# Editing a minibinder against a Flavobacteriaceae TonB-dependent receptor

The site on this Flavobacteriaceae TonB-dependent receptor consisted mostly of loops, with aromatic and aliphatic side chains lying among acidic and polar groups. The chemical problem was to cover that greasy surface without leaving buried polar atoms short of partners. Every structure and binding effect described here was predicted by computation, and none was measured.

Target sequence: MKQLAILFFILFTTSAIAQDTGLIVGKILDKEMDNTPLPFANVSIKGTSNSVTSDISGMFLFENLKDGDYTLVCNFAGYETKEIKVHVDSYHPAEIKLSLEAFSLPITEVASAQNIDKKEI

Starting binder, 88 residues: SDEKLAARAGRRPVSLKALGMTADEFVAELSEVAGDDPAGRAFVEEIRRVPDEPNPEIDPSQYTREQLRLFLEALRRGRRKMYERLAQ

Modelled complex:
Amino acid sequence: MKQLAILFFILFTTSAIAQDTGLIVGKILDKEMDNTPLPFANVSIKGTSNSVTSDISGMFLFENLKDGDYTLVCNFAGYETKEIKVHVDSYHPAEIKLSLEAFSLPITEVASAQNIDKKEI
Amino acid sequence: SDEKLAARAGRRPVSLKALGMTADEFVAELSEVAGDDPAGRAFVEEIRRVPDEPNPEIDPSQYTREQLRLFLEALRRGRRKMYERLAQ
């Protein structure tokens, strides 16, 4: 009896060592191309060196994450950078969809006059 | 407001690798967009002078509005070519 209980206890404890099993799965869309998937966008976890690149389908994946809150930073040349906060736990993969917009200049000389007079935050 | 433009353009260096272009190919696109305008041609030559370092940092906050417009349009042309390559 005692040795059987010890065996069960050891079995349970070894199973509990598992894992950083958190997942973030997402898709990057190009708003300039009618939300066509945007390949080769860089997605990084802010404050870390962990980054990935979207594939031809616009998909990206972070895996083996600890439970917690993350800030993702999405970049693509000529597009406005987007940040998104994501909560990860091991039981609920975080699923996100992110649409990037091309960086646009404030238009025309009239708009430029408005920019000059506006308060900067 | 130039600081706001830089923040909106992202603080990251512009990478031509993501567009599948060499620096020379990008300069060619920029030349097409600049046309015959002397200020645009001077800008193309300024970009051409930064060639031999791996992916030099390009900071849009230093550009005039016209330079930035030309630069962004050249990037759009490069993006279009990237989509065409991926469709093959």
């Amino acid at each position: 009896m005692k040795q059987l209980a010890i065996l069960f206890f050891i079995l349970f404890t070894t199973s509990a060592i598992a894992q950083d099993t958190g997942l973030i799965v997402g898709k990057i869309l190009d708003k300039e191309m009618d939300n066509t998937p945007l390949p080769f966008a860089n997605v990084s976890i802010k404050g870390t060196s962990n980054s990935v690149t979207s594939d031809i389908s616009g998909m990206f994946l972070f895996e083996n994450l600890k439970d917690g809150d993350y800030t993702l930073v999405c970049n693509f040349a000529g597009y406005e950078t987007k940040e998104i906060k994501v909560h990860v736990d091991s039981y609920h993969p975080a699923e996100i969809k992110l649409s990037l917009e091309a960086f646009s200049l404030p238009i025309t000389e009239v708009a430029s006059a408005q920019n000059i007079d506006k308060k900067e935050i | 407001s130039d600081e706001k433009l830089a923040a909106r353009a992202g603080r990251r260096p512009v990478s031509l690798k993501a567009l599948g272009m060499t620096a020379d190919e990008f300069v060619a696109e920029l030349s097409e967009v600049a046309g015959d305008d002397p200020a645009g041609r001077a800008f193309v030559e300024e970009i051409r002078r930064v060639p031999d370092e791996p992916n030099p940092e390009i900071d849009p906050s230093q550009y005039t509005r016209e330079q930035l417009r030309l630069f962004l349009e050249a990037l759009r042309r490069g993006r279009r070519k990237m989509y065409e390559r991926l469709a093959q």

All edits were made to the binder, and the starting design served as the first running best.

## Ala9→Ile and Leu72→Met

With Ala9→Ile and Leu72→Met, the modelled interface deteriorated. Ala9 in helix 1 and Leu72 in helix 4 had both rested on target Phe103, with Leu72 also meeting target Leu105. Extra bulk and flexibility may have spoiled that fit, but the mutant could not be placed reliably.

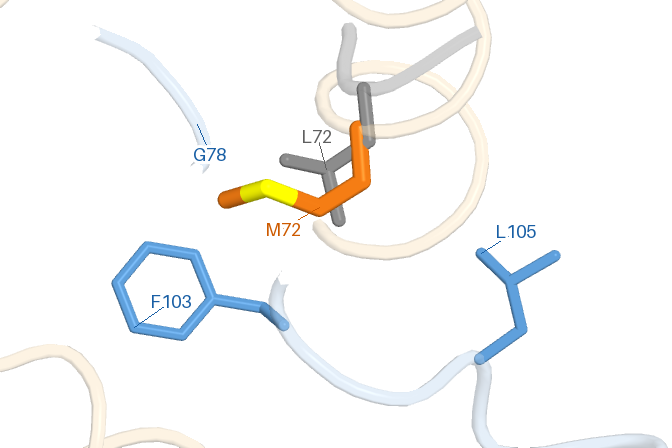
Leu72→Met, with the old side chain gray, the new one orange, and target Gly78, Phe103 and Leu105 blue. In every panel, a dashed line is a polar contact in that particular model; the discussion ignores those that don't recur across predictions.

## Leu68→Ser and Leu72→Val

Leu68→Ser and Leu72→Val were together predicted to diminish binding. Both helix 4 leucines had covered target Phe103 and Leu105. No trustworthy pose emerged, though a small polar serine and a shorter valine would plausibly shield that patch less well.

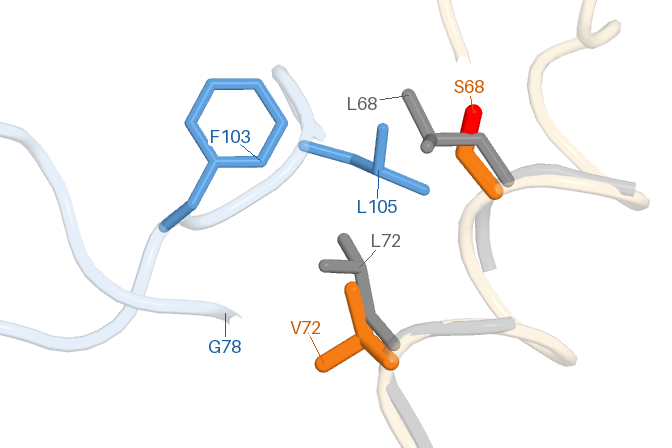
Leu68→Ser and Leu72→Val laid onto the earlier pose, beside target Phe103 and Leu105.

## Arg8→Val and Arg65→Gln

Predicted affinity decreased with Arg8→Val and Arg65→Gln. Arg8 in helix 1 had formed a salt bridge with target Glu80 and leaned on target Phe103, while Arg65 in helix 4 had hydrogen-bonded to the backbone of target Pro106. The new geometry was uncertain, but valine could not have kept the salt bridge.

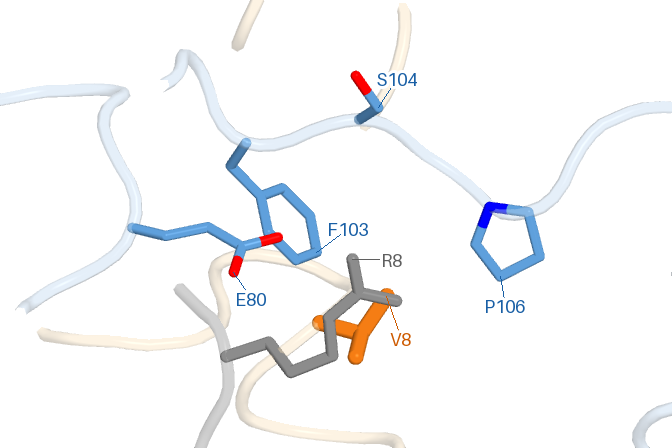
Arg8→Val laid onto the earlier pose, near target Glu80 and Phe103.

## Arg8→Tyr and Leu72→Ile

The mutant carrying Arg8→Tyr and Leu72→Ile had lower predicted affinity. Tyrosine removed the charge that had paired with target Glu80, and isoleucine moved the branch point of a side chain that had fitted target Phe103 and Leu105. Either could have mattered, and the new contacts remained unresolved.

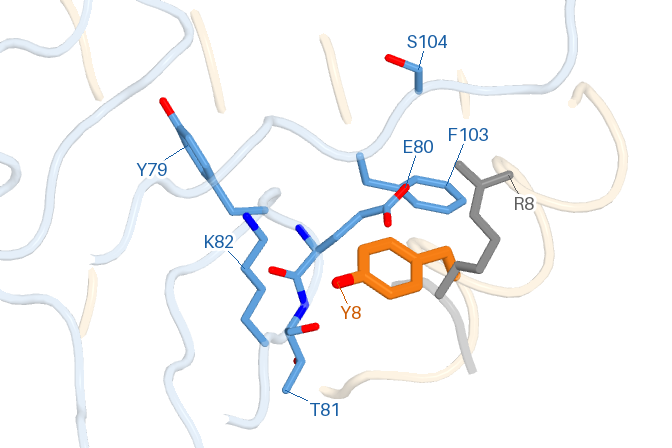
Arg8→Tyr laid onto the earlier pose, near target Glu80, Thr81 and Phe103.

## Arg69→Val and Tyr83→Phe

The modelled interface deteriorated after the helix 4 edits Arg69→Val and Tyr83→Phe. Arg69 had lain against target Leu105, while Tyr83 had touched target Met33 and hydrogen-bonded to target Asp30. Valine's shorter reach or phenylalanine's missing hydroxyl offered possible explanations, without a dependable pose to check them.

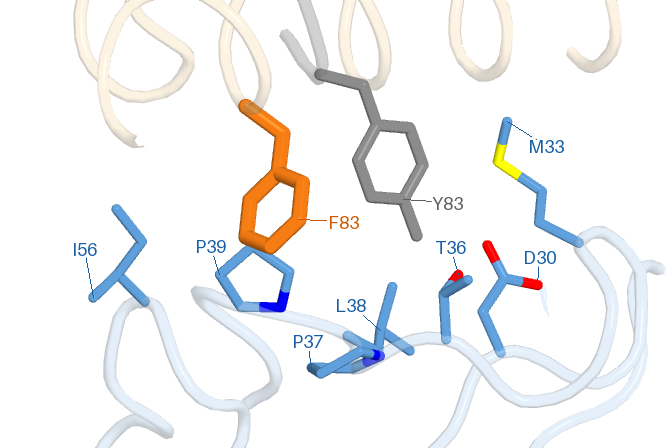
Tyr83→Phe among target Asp30, Met33, Pro37 and Pro39.

## Ala9→Leu and Met82→Phe

Combining Ala9→Leu with Met82→Phe was predicted to diminish binding. Ala9 had met target Phe103, and Met82 in helix 4 had nestled against target Pro39, Phe40 and Phe76. A larger leucine or a rigid ring may have crowded these spots, although the mutant's placement was unclear.

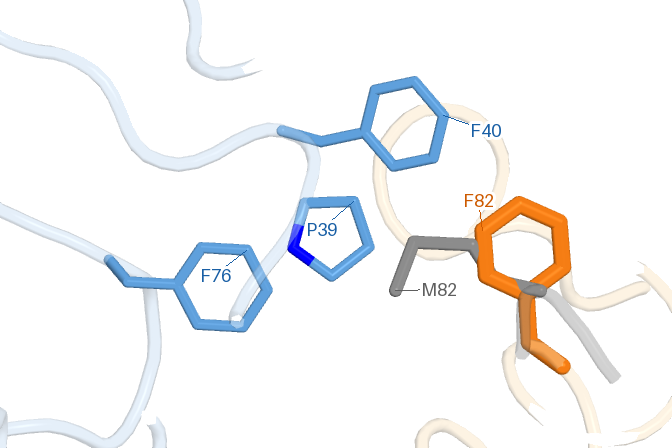
Met82→Phe beside target Pro39, Phe40 and Phe76.

## Leu5→Phe and Tyr83→Gln

With Leu5→Phe and Tyr83→Gln, predicted affinity decreased. Leu5 in helix 1 had contacted target Phe103 and Pro106, where a ring may have fitted poorly. Glutamine could still form hydrogen bonds but lacked the aromatic surface that had met target Met33. The model settled on no convincing arrangement.

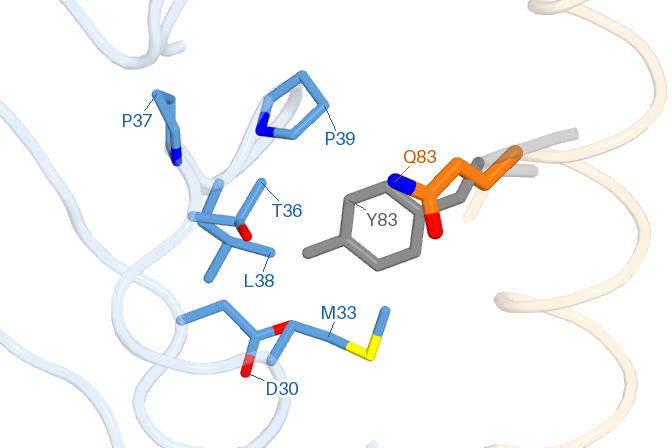
Tyr83→Gln laid onto the earlier pose, near target Asp30 and Met33.

## Lys4→Leu and Arg65→Glu

Lys4→Leu and Arg65→Glu made the modelled interface deteriorate, leaving the pose in doubt. Lys4 had lacked a steady target partner. Glutamate could not replace Arg65 as a donor to the backbone of target Pro106, and both edits removed positive charge, which perhaps mattered near an acidic site.

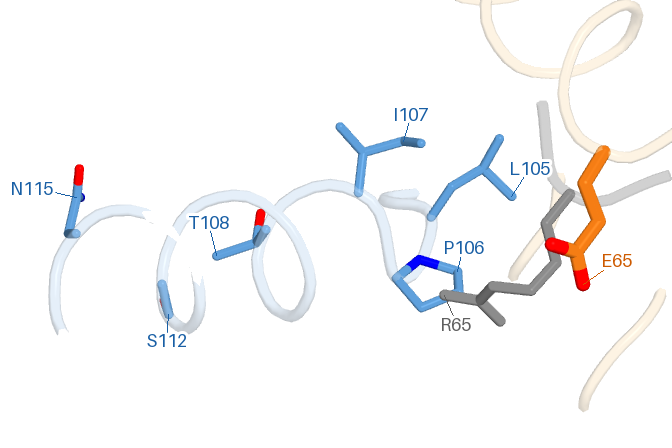
Arg65→Glu near target Leu105, Pro106 and Thr108.

## Ala9→Leu and Leu72→Lys

The pairing of Ala9→Leu and Leu72→Lys was predicted to diminish binding. Both original residues had touched target Phe103, and burying lysine's charge against that ring and target Leu105 would probably be costly. No reliable contacts could be assigned. The starting design remained the running best.

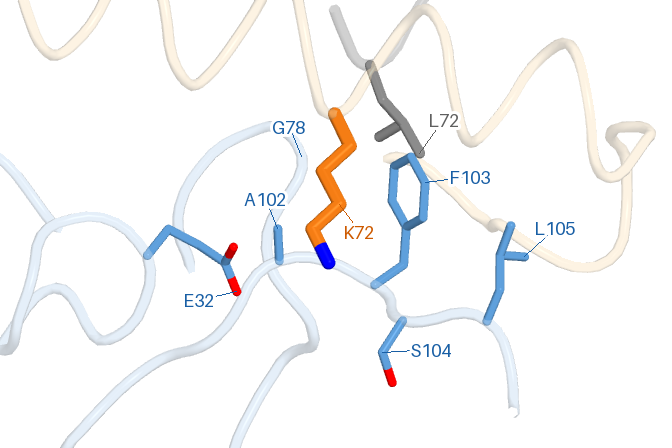
Leu72→Lys near target Glu32, Phe103 and Leu105.

## Arg12→Ile and Pro13→Lys

With the loop edits Arg12→Ile and Pro13→Lys, predicted affinity increased greatly. Previously, Arg12 had rested on target Asn75 and Pro13 had made no lasting contact. Now Ile12 reached target Phe103, while Lys13 took over target Asn75 and formed a backbone-to-backbone hydrogen bond with target Gly78.

Elsewhere, binder Arg8 gained a hydrogen bond to the backbone of target Ser104, binder Arg11 a backbone hydrogen bond to target Thr81, and binder Arg79 a salt bridge with target Asp30. Replacing proline frees the backbone and restores its amide hydrogen, and isoleucine suits an aromatic neighbour, so the loop may have settled more closely. Neither edit was tested alone, and both entered the running best.

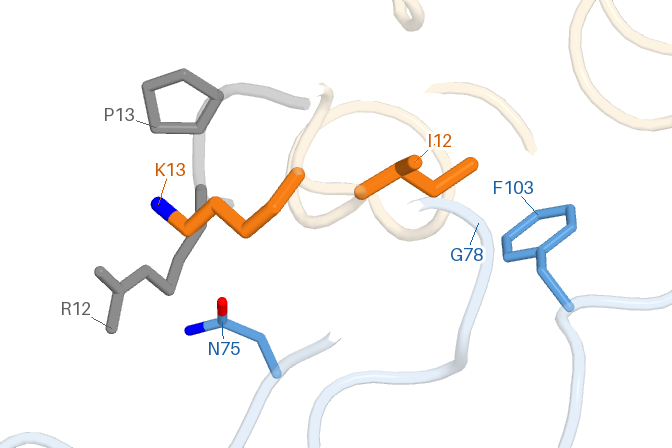
Arg12→Ile and Pro13→Lys, with the old binder laid onto the new pose, beside target Asn75, Gly78 and Phe103.

## Ile12→Leu and Ala23→Leu

The modelled interface improved with Ile12→Leu and Ala23→Leu. Leu12 kept the contact with target Phe103 and added target Gly78, although binder Lys13 lost its backbone bond to that glycine. Position 23 in helix 2 had no steady target contact in either form. Leucine's shape may have suited the loop better, but an indirect effect from position 23 remained possible. Both edits were carried forward.

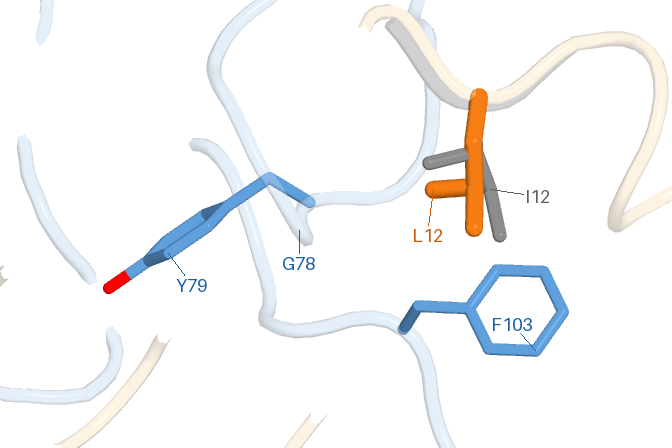
Ile12→Leu beside target Gly78, Tyr79 and Phe103.

## Arg8→Ala and Glu53→Asp

Relative to the running best, Arg8→Ala with Glu53→Asp was predicted to diminish binding. Ala8 still touched target Phe103, but the salt bridge to target Glu80 and the bond to the target Ser104 backbone disappeared. Binder Leu5 also lost target Phe103 and Leu105, and binder Tyr83 its bond to the target Pro37 backbone. Loop position 53 had no stable partner before or after, making the missing arginine the likelier cause.

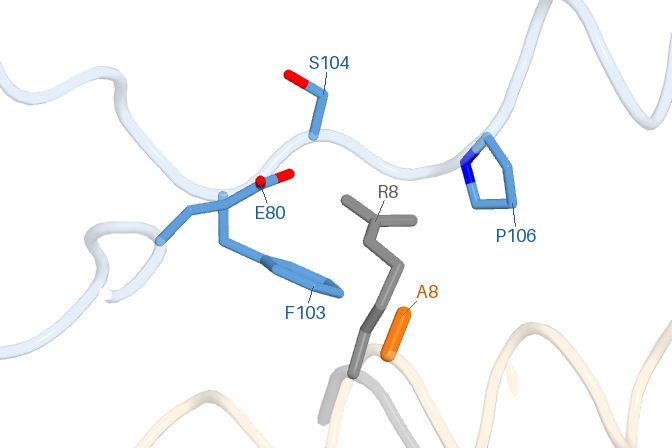
Arg8→Ala near target Glu80, Phe103 and Ser104.

## Ser15→Pro and Tyr83→Ile

Predicted affinity decreased sharply with Ser15→Pro and Tyr83→Ile. Loop residue Ser15 had only grazed target Ala77, whereas Tyr83 had covered target Met33 and Pro39 and hydrogen-bonded to target Asp30 and the target Pro37 backbone. Isolateral packing aside, isoleucine offered no hydroxyl for those bonds, and proline may have distorted the loop. No credible pose was available to distinguish these effects.

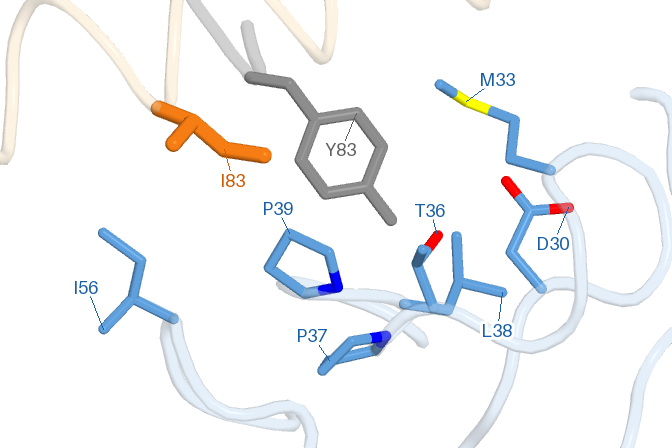
Tyr83→Ile among target Asp30, Met33, Pro37 and Pro39.

## Leu5→Ile and Ala9→Leu

After Leu5→Ile and Ala9→Leu, the modelled interface deteriorated markedly. Ile5 retained target Phe103 and Leu105 and added target Glu109, while Leu9 pressed on the phenylalanine that Ala9 had merely brushed in the running best. However, binder Arg8 lost its bond to the target Ser104 backbone, binder Lys13 left target Asn75, and binder Leu68 left target Phe103. Added bulk in helix 1 may have gained local contact by displacing its neighbours.

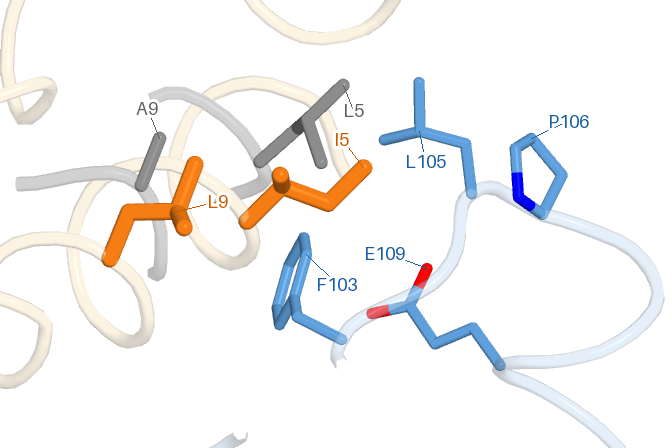
Leu5→Ile and Ala9→Leu beside target Phe103, Leu105 and Glu109.

## Ala18→Met and Leu75→Val

The Ala18→Met and Leu75→Val mutant showed decreased predicted affinity. Loop residue Ala18 had skimmed target Phe40 and Phe76, whereas methionine lay across target Asn75, Phe76 and Ala77. In helix 4, Val75 traded leucine's faint contact with target Ala77 and Gly78 for firmer contact with that alanine, which binder Val14 also engaged. Binder Lys13 lost target Asn75, possibly displaced by methionine, but the contacts did not clearly explain the decline.

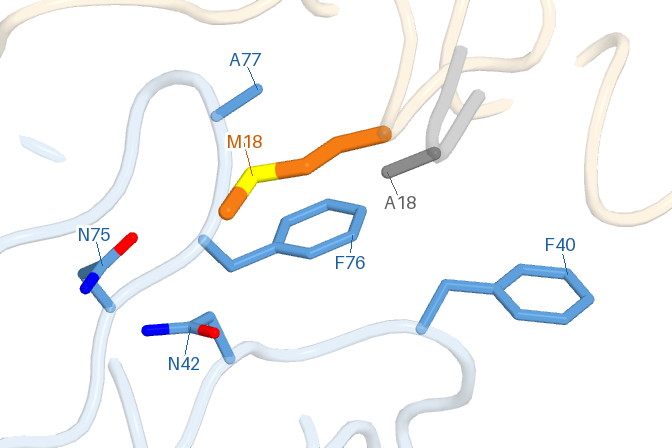
Ala18→Met near target Phe40, Asn75, Phe76 and Ala77.

## Arg49→Ala and Ile58→Val

Arg49→Ala in helix 3 and Ile58→Val in a loop were predicted to boost binding. Neither position steadily touched the target before or after, and binder Tyr83 lost its bond to the target Pro37 backbone, so the contacts left the gain unexplained. Both edits were kept.

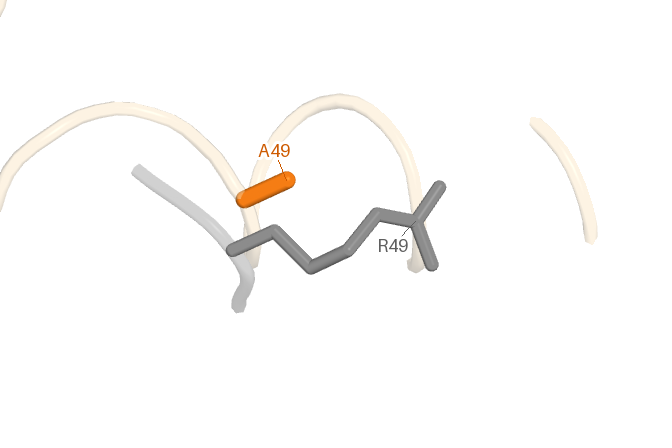
Arg49→Ala, with no target residue close enough to be drawn.

## The final design

The overall best design carried Arg12→Leu, Pro13→Lys, Ala23→Leu, Arg49→Ala and Ile58→Val. Its predicted binding was far better than the starting design's, and its confidently modelled interface again included the backbone bond between binder Lys13 and target Gly78.

Final binder: SDEKLAARAGRLKVSLKALGMTLDEFVAELSEVAGDDPAGRAFVEEIRAVPDEPNPEVDPSQYTREQLRLFLEALRRGRRKMYERLAQ

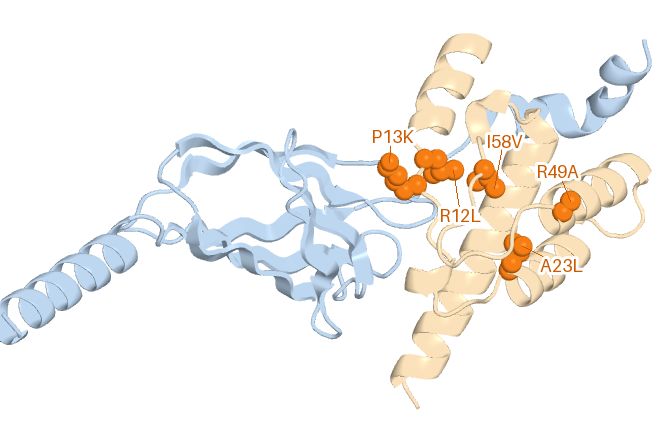
The whole final complex, with the target pale blue, the binder pale orange, and side chains that differ from the start as orange spheres.

## What this target wanted from a binder

The predictions favored aliphatic cover around target Phe103 and Leu105, supplied by binder leucines 5, 12, 68 and 72 and the long side chain of Arg69. Binder Leu19, Leu75, Arg79, Met82 and Leu86 covered the surface around target Pro39, Phe40, Phe76 and Ala77.

They also favored side chains that combined packing with polar bonds: arginine at binder position 8 for target Glu80 and Ser104, and tyrosine at 83 for target Asp30. The largest predicted gain paired a branched hydrophobic residue at 12 with lysine replacing proline at 13.

Because edits came in pairs, individual blame remained an inference. Within that limit, the predictions argued against enlarging binder Ala9, replacing Arg8, Arg65, Leu72 or Tyr83, and adding local contacts at the expense of established ones nearby.